Client: The target is a DUF2442 domain-containing protein from a Gammaproteobacteria bacterium.

Target sequence: MDETLIWRQCTDASERPMWCLLERIETSSITCTQGVYVIWHGGDEPETVRVGQAFFQPLAETLEALRGDEEVLAFRANGLFVTWAEVADAHKLDGVERYLGDRLEPLLGRRLAADPIEVNLPWGDE

Starting minibinder sequence: QSQYDNLEFDFEEEDDGLYATAYEKNTGLSRQVHIEGDRVLDAPDFTPELKSFILEKAREWRNR

Predicted structure:
């Protein structure tokens, strides 16, 4: 594992960790600016909808744009969840995104031509 | 002047439209998007401001 990321979560009414709903995140509270994100839908067979990075824009604005996008919202019937993680070294962003794409096989987007950088996955180690 | 001064663009015309590759000069990070008419496709995570900037650069490129 080349990097260990802290995948951000929300809390439920009992203050226990839960994955954030894309439509309900408080983007103004997101203080890290460089990082990656993962969006997936829920249901009996969850699938990753998209992985990406905060390309030349703060992560908060990146997530705000995502929750208004029609292609992403097409998957909302089963719930849309999001997590994000800071990547302190901008030179690693493409590699981390590439690795997440390889492992999670998102329904939207293209695989980057960068060399992958291995990271921990949001919902489990391997 | 622009908040996007660190972005440079390379454009390629393909059978299904114009492709723009944005490069961030300081890091070498790159992102490719597909442009059809007035729309920037494959960029759900770009702000409207960044999309408008990309479209402006595409128009400049076509008029070169």
């Amino acid at each position: 594992m080349d990097e260990t990321l802290i995948w951000r979560q929300c809390t439920d009414a009992s203050e226990r960790p839960m994955w954030c709903l894309l439509e309900r995140i408080e983007t103004s509270s997101i203080t890290c600016t460089q990082g990656v994100y993962v969006i997936w839908h829920g249901g009996d067979e969850p699938e990753t909808v998209r992985v990406g990075q905060a390309f030349f824009q703060p992560l908060a604005e990146t997530l705000e744009a995502l929750r208004g996008d029609e292609e992403v919202l097409a998957f909302r019937a089963n719930g849309l969840f999001v997590t994000w993680a800071e990547v302190a070294d901008a030179h690693k962003l493409d590699g981390v995104e590439r690795y997440l794409g390889d492992r999670l096989e998102p329904l939207l987007g293209r695989r980057l031509a960068a060399d992958p950088i291995e990271v921990n996955l949001p919902w489990g180690d391997e | 002047q622009s908040q996007y001064d660190n972005l440079e663009f390379d454009f390629e015309e393909e059978d299904d439209g114009l492709y723009a590759t944005a490069y961030e000069k300081n890091t070498g990070l790159s992102r490719q998007v597909h442009i059809e008419g007035d729309r920037v496709l494959d960029a759900p995570d770009f702000t409207p401001e960044l999309k408008s900037f990309i479209l402006e650069k595409a128009r400049e490129w076509r008029n070169r």

Consultant: Every structure and outcome here is predicted; none comes from measurement.

Client: Would a variant with the binder replacements L29V, R31K and F46Y bind less well than the starting design?

Consultant: No, it is predicted to bind far better. R31 sits near the target's like-charged R50, whereas K31 forms a salt bridge with target D94 and a hydrogen bond to Q53, plausibly turning repulsion into attraction. On the same strand, V29 keeps target F55 but trades L93 and D94 for A90 and H91. The ring at binder position 46 shifts from target F55 to F56. No replacement earns the credit alone, and all three enter the template, the best design so far.

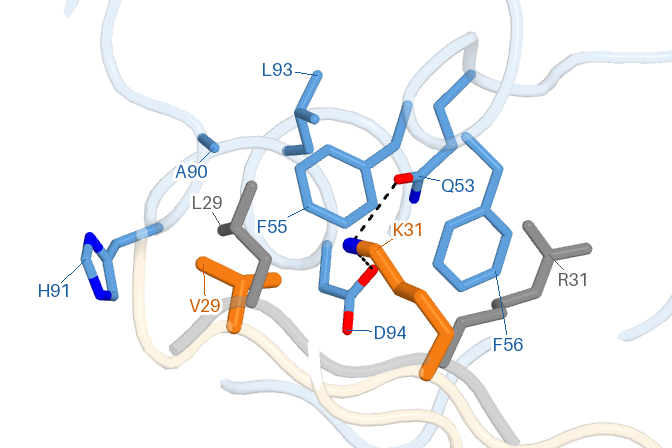
R31K and L29V near target Q53, F55 and D94, with the old binder overlaid on the new pose, old side chains gray, new ones orange and target residues blue. Here and below, any dashes link polar atoms that lie close in one sampled model; the discussion ignores those that don't recur across predictions.

Client: Would a variant with E24L, D45N and T47V be preferred over the template?

Consultant: No, the template is predicted to bind far better, and the variant cannot be placed reliably. In the template's loop, D45 pairs with target R50 and hydrogen-bonds to Y37, while T47 hydrogen-bonds to target Q57. Asparagine removes the charge and valine the hydroxyl, which may undo this polar anchor.

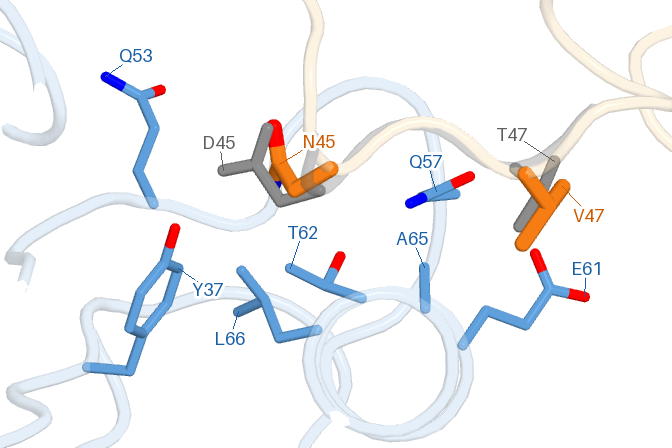
D45N and T47V with target Y37, Q57 and E61.

Client: Do Q3K, E8D and T27V improve binding?

Consultant: Yes, in the prediction, and they join the template. Q3 has no steady partner, but K3 forms a salt bridge with E61 on a target helix. Binder position 8 still makes no steady contact, and position 27 keeps its backbone hydrogen bond to target H91. The new charge pair is the likeliest explanation, though it is not isolated.

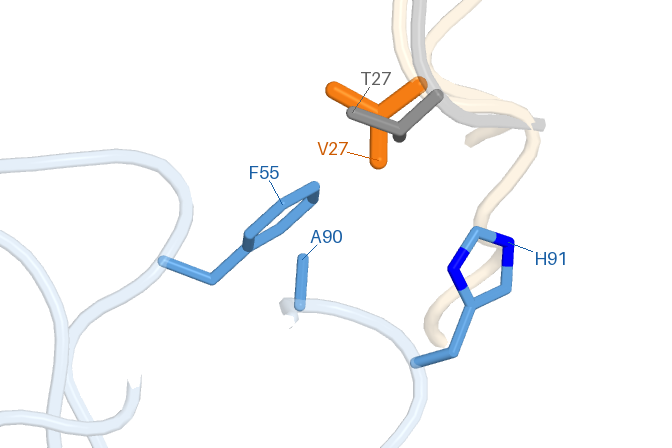
T27V beside target F55, A90 and H91.

Client: With K3N, P44E and Y46T, is the variant stronger or weaker than the template?

Consultant: Much weaker, by prediction, with no dependable bound arrangement. Asparagine cannot keep the salt bridge to target E61, and threonine lacks the ring that meets target F56. P44 normally rests against target R50, L66 and D69, so glutamate there might both loosen the loop and repel D69.

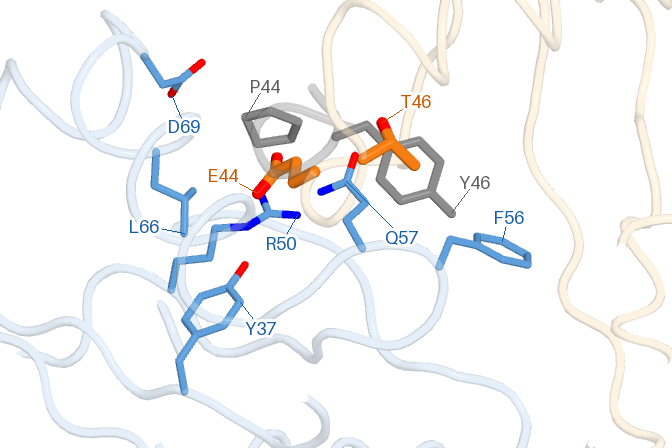
P44E and Y46T overlaid on the template's pose, near target R50, F56 and D69.

Client: Would A22I, S30D and P44Q weaken binding?

Consultant: Yes, predicted binding falls sharply, and the variant's placement is uncertain. In the template, A22 touches target F56 and S30 grazes target D94. Isoleucine could crowd the ring, aspartate could repel D94, and glutamine gives up proline's backbone constraint.

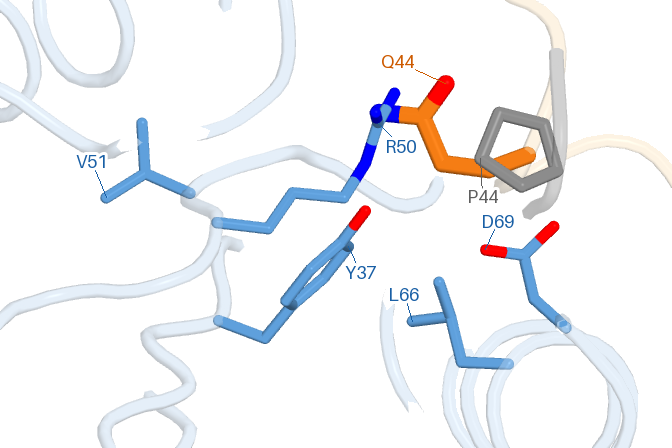
P44Q overlaid on the template's pose, near target R50, L66 and D69.

Client: Would you choose a variant with Y4F, G28A and T47V over the template?

Consultant: No, the template is expected to bind far better; no convincing complex emerges for the variant. Binder Y4 and G28 only brush the target, whereas T47 hydrogen-bonds to target Q57 and lies against E61. Losing its hydroxyl is again a suspect, although replacing glycine could also strain the backbone.

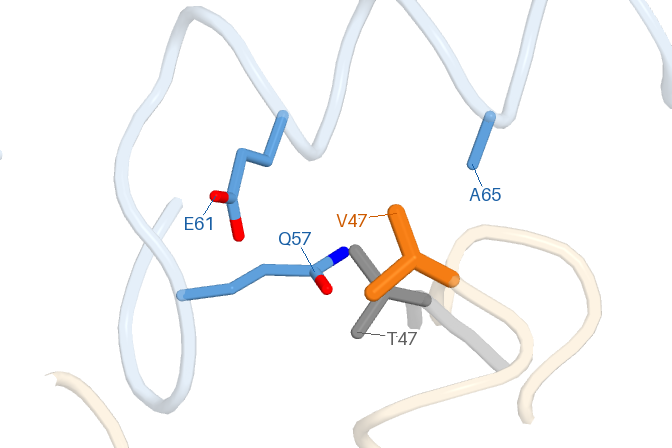
T47V with target Q57, E61 and A65.

Client: Do V29K, A43M and P44M help binding?

Consultant: No, they make predicted binding much worse. K29 bonds to target Q53 and D94, but binder K31 loses its own bond to Q53, suggesting that the lysines compete. M43 finds no steady partner, M44 trades target L66 for L108, and binder D42 loses its salt bridge to target R110. New contacts can come at the expense of existing ones.

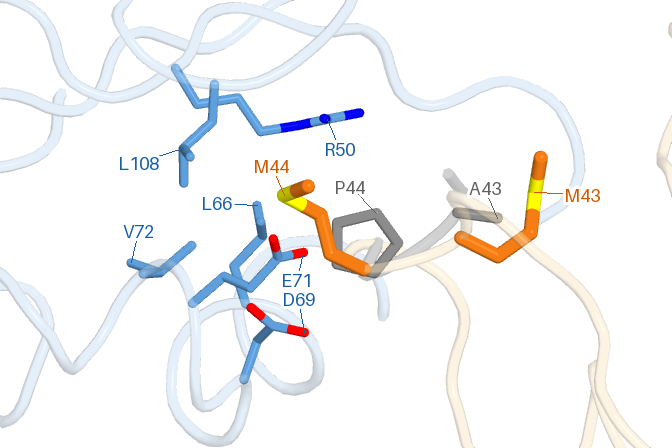
P44M and A43M near target R50, L66, D69 and L108.

Client: Which describes the variant with A22T and Y46L, stronger or weaker?

Consultant: Far weaker, as modelled, and without a trustworthy pose. Both A22 and Y46 contact target F56 in the template. Threonine brings a polar branch beside that ring and leucine removes an aromatic partner, so either may spoil the fit.

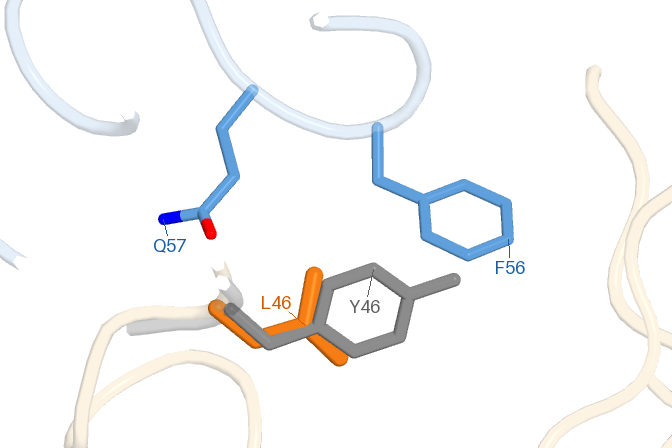
Y46L beside target F56 and Q57.

Client: Would a variant with K31P, D45E and Y46F bind less well?

Consultant: Yes, far less well in the prediction, which leaves its position unresolved. Proline removes the amine that engages target Q53 and D94, and it suits strands poorly. Glutamate keeps the charge of binder D45 but may be too long for the hydrogen bond to target Y37. Position 46 also loses its hydroxyl.

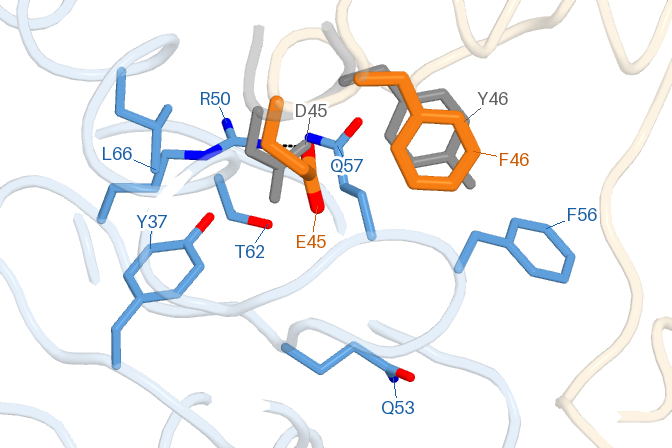
D45E and Y46F with target Y37, R50, F56 and Q57.

Client: Would V27T, K31Y and P44M be preferable to the template?

Consultant: No, the template's computed binding is far better, and the variant has no reliable docking. Tyrosine cannot replace the salt bridge from K31 to target D94, and methionine may relax the loop that proline holds against target L66. Threonine at binder position 27 is compatible with the earlier complexes, making it a lesser suspect.

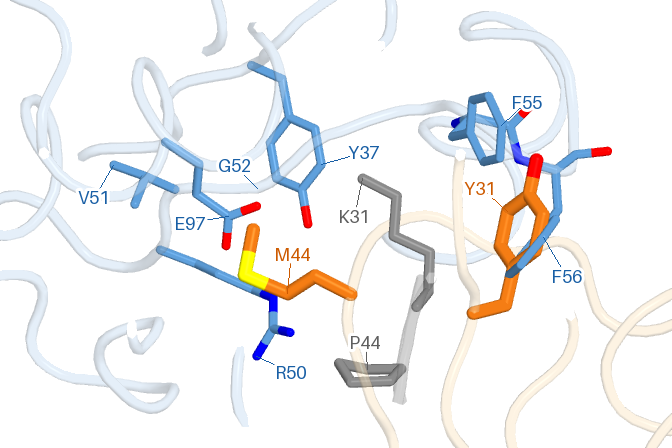
K31Y and P44M overlaid on the template's pose, near target R50, F55 and F56.

Client: Do E24A and V33I improve binding?

Consultant: Yes, predicted binding improves, and both carry forward into the template. A24 keeps the contact with target F55 without putting a charge beside that hydrophobic ring. I33, one carbon larger than valine, reaches target F56, where V33 has no steady contact. Either or both could explain the gain.

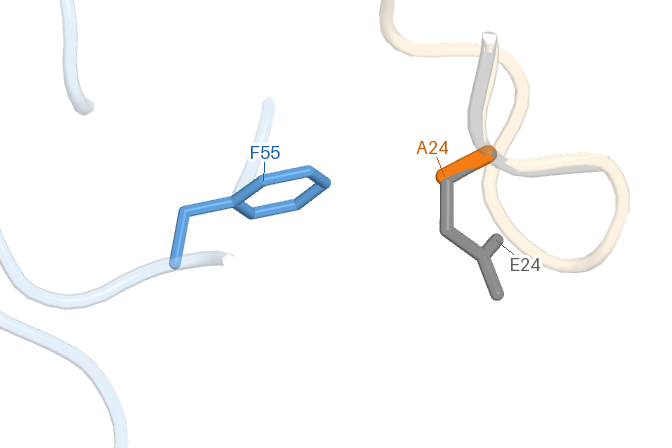
E24A beside target F55.

Client: Do K3Y, L7V and D42P give a stronger binder or a weaker one?

Consultant: A much weaker one is predicted. Y3 gains contact with target F55 and F56 but gives up the salt bridge to E61. P42 loses the aspartate's bridges to target R50 and R110, while V7 still touches target F56. Extra aromatic contact apparently cannot repay the lost charge pairs.

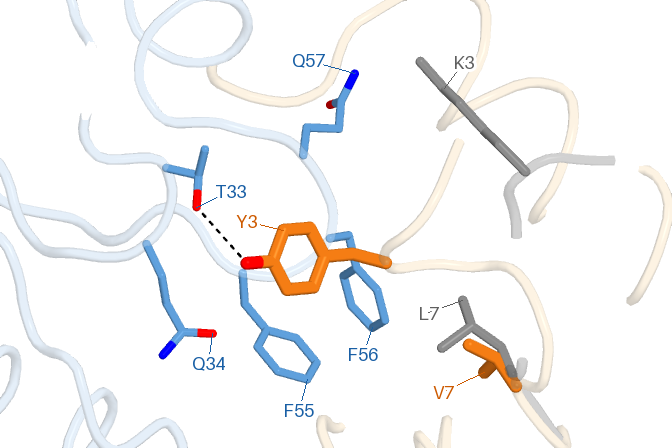
K3Y and L7V near target F55, F56 and Q57, with the old binder overlaid on the new pose.

Client: Would a variant with A22I, A24M and V27N bind less well than the template?

Consultant: Yes, by a wide predicted margin. The larger I22 and M24 still meet the target's phenylalanines, but binder I33 and L50 lose target F56, as though the added bulk holds them away. N27 loses the backbone bond to target H91 and only skims F55, and binder D42 no longer pairs with target R50.

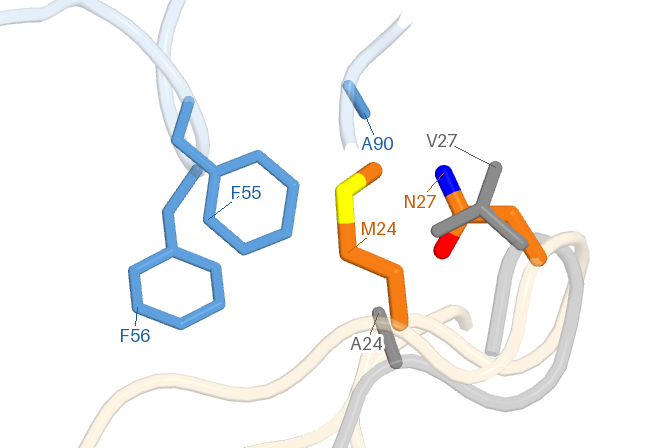
V27N and A24M with target F55, F56 and A90.

Client: Would a variant with L7I, K31R and L50Y be favored for engaging the target?

Consultant: No, the predictions strongly favor the template. I7 and Y50 keep their predecessors' partners, but R31 retains only target F56, losing Q53, F55 and D94. Binder I33 and Y46 also part from F56, and D42 from target R50. Arginine's broader head may fit poorly where lysine fits, despite their shared charge.

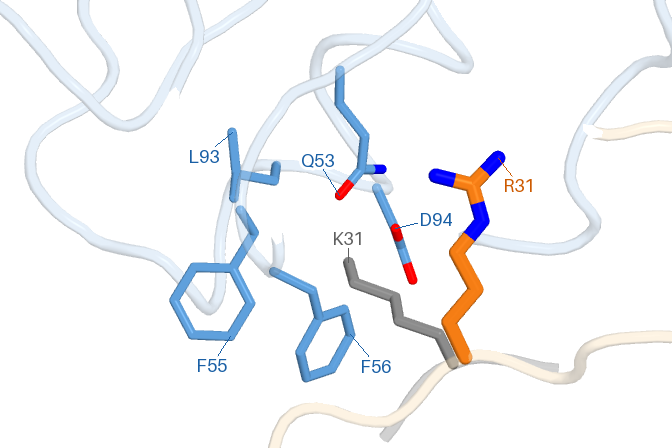
K31R among target Q53, F55, F56 and D94.

Client: Do V27A and Y46F make binding better?

Consultant: No, computed binding is far worse. A27 loses target F55 and the backbone bond to H91, perhaps because valine's bulk helps seat that loop. F46 still meets target F56, and binder D45 even gains a salt bridge to target R50. The contacts point toward position 27, but a role for the tyrosine hydroxyl remains possible.

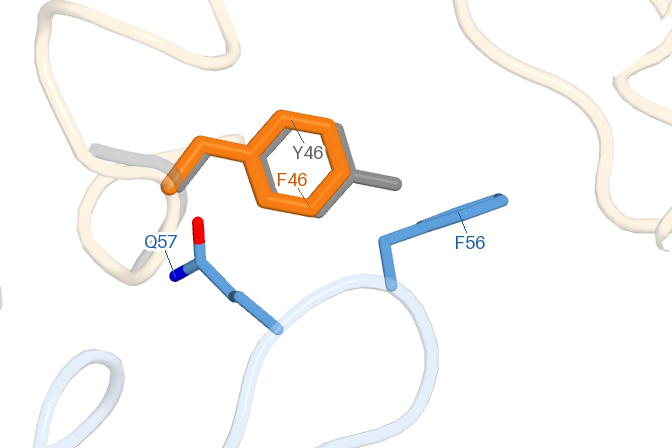
Y46F beside target F56 and Q57.

Client: Is a variant with A24P, V27P and T47S stronger or weaker?

Consultant: Far weaker, according to the prediction. P24 still touches target F55, but P27 loses both F55 and H91; the prolines may distort the strand and its adjoining loop. S47 preserves the hydrogen bonds to target Q57 but loses threonine's close fit against Q57 and E61, suggesting that the methyl group matters too.

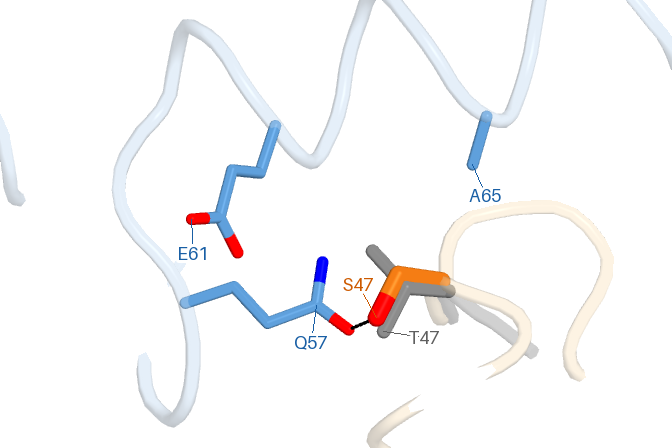
T47S with target Q57, E61 and A65.

Client: Would Y4R and G28S reduce binding?

Consultant: Yes, predicted binding is worse. R4, like the tyrosine, only grazes target F56 and Q57, while S28 gains a backbone hydrogen bond to target H91. Binder K3, however, swaps its salt bridge with target E61 for a hydrogen bond to the backbone of F55, possibly a poor exchange.

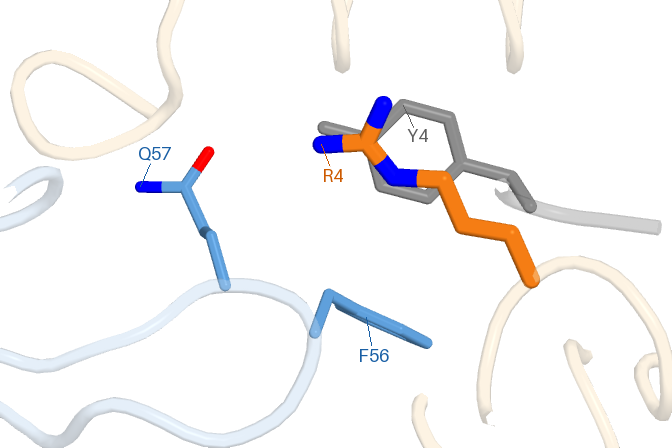
Y4R near target F56 and Q57.

Client: Would a variant with A24F, V29H and P44N be preferred over the template?

Consultant: No, the template is modelled to bind far better. F24 reaches both target phenylalanines and N44 hydrogen-bonds to target R50 and D69. Yet N44 loses target L66, H29 loses target H91, and Y46 loses target F56. Target R50 also switches its salt bridge from binder D42 to D45. The added bonds seem not to offset the disturbed packing.

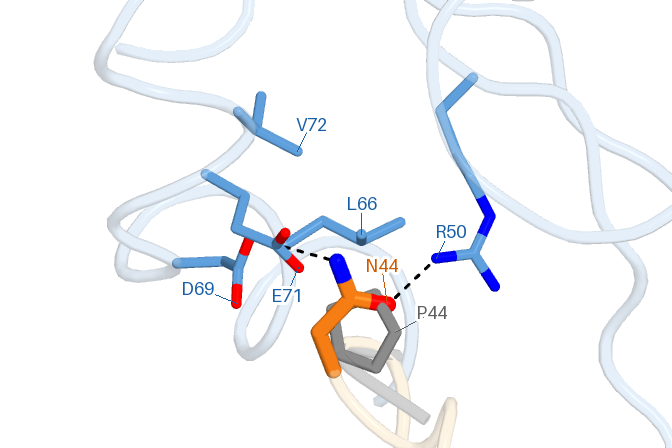
P44N with target R50, L66 and D69.

Client: Which design comes out best overall?

Consultant: The template carrying Q3K, E8D, E24A, T27V, L29V, R31K, V33I and F46Y. It is predicted to bind far better than the start, with a confidently modelled interface.

Final sequence: QSKYDNLDFDFEEEDDGLYATAYAKNVGVSKQIHIEGDRVLDAPDYTPELKSFILEKAREWRNR

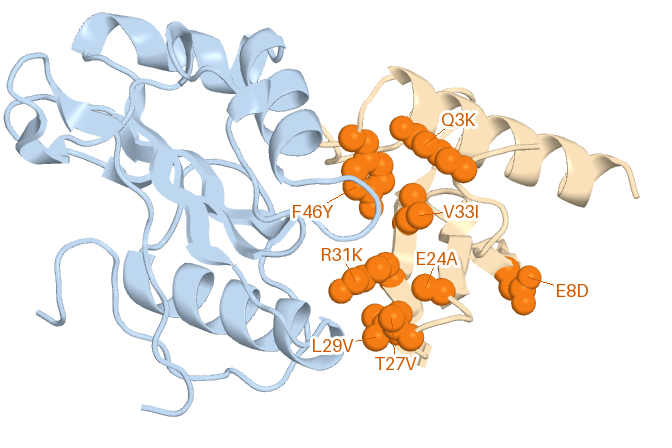
The whole final complex, with the target pale blue, the binder pale orange and side chains that differ from the start as orange spheres.

Client: What does this target want from a binder?

Consultant: The predictions favor a close hydrophobic fit around the target's loop residues F55 and F56. Binder A24, V27 and V29 meet F55, while L7, A22, I33, Y46 and L50 surround F56. Lysine at binder position 31 touches both rings and bonds to target Q53 and D94.

They also favor complementary charges, with binder K3 facing target E61 and binder D42 facing target R50 and R110. The binder's loop does best with rigid P44 against target L66, short, acidic D45 bonding to target Y37, and T47 offering target Q57 both a hydroxyl and a methyl group.

Because the replacements come in groups, these individual preferences are inferences. Still, the predictions argue against bulk at binder positions 22 and 24, new prolines in the contacting strands, lost salt bridges, and replacing K31, P44, D45 or T47, even with a close chemical relative.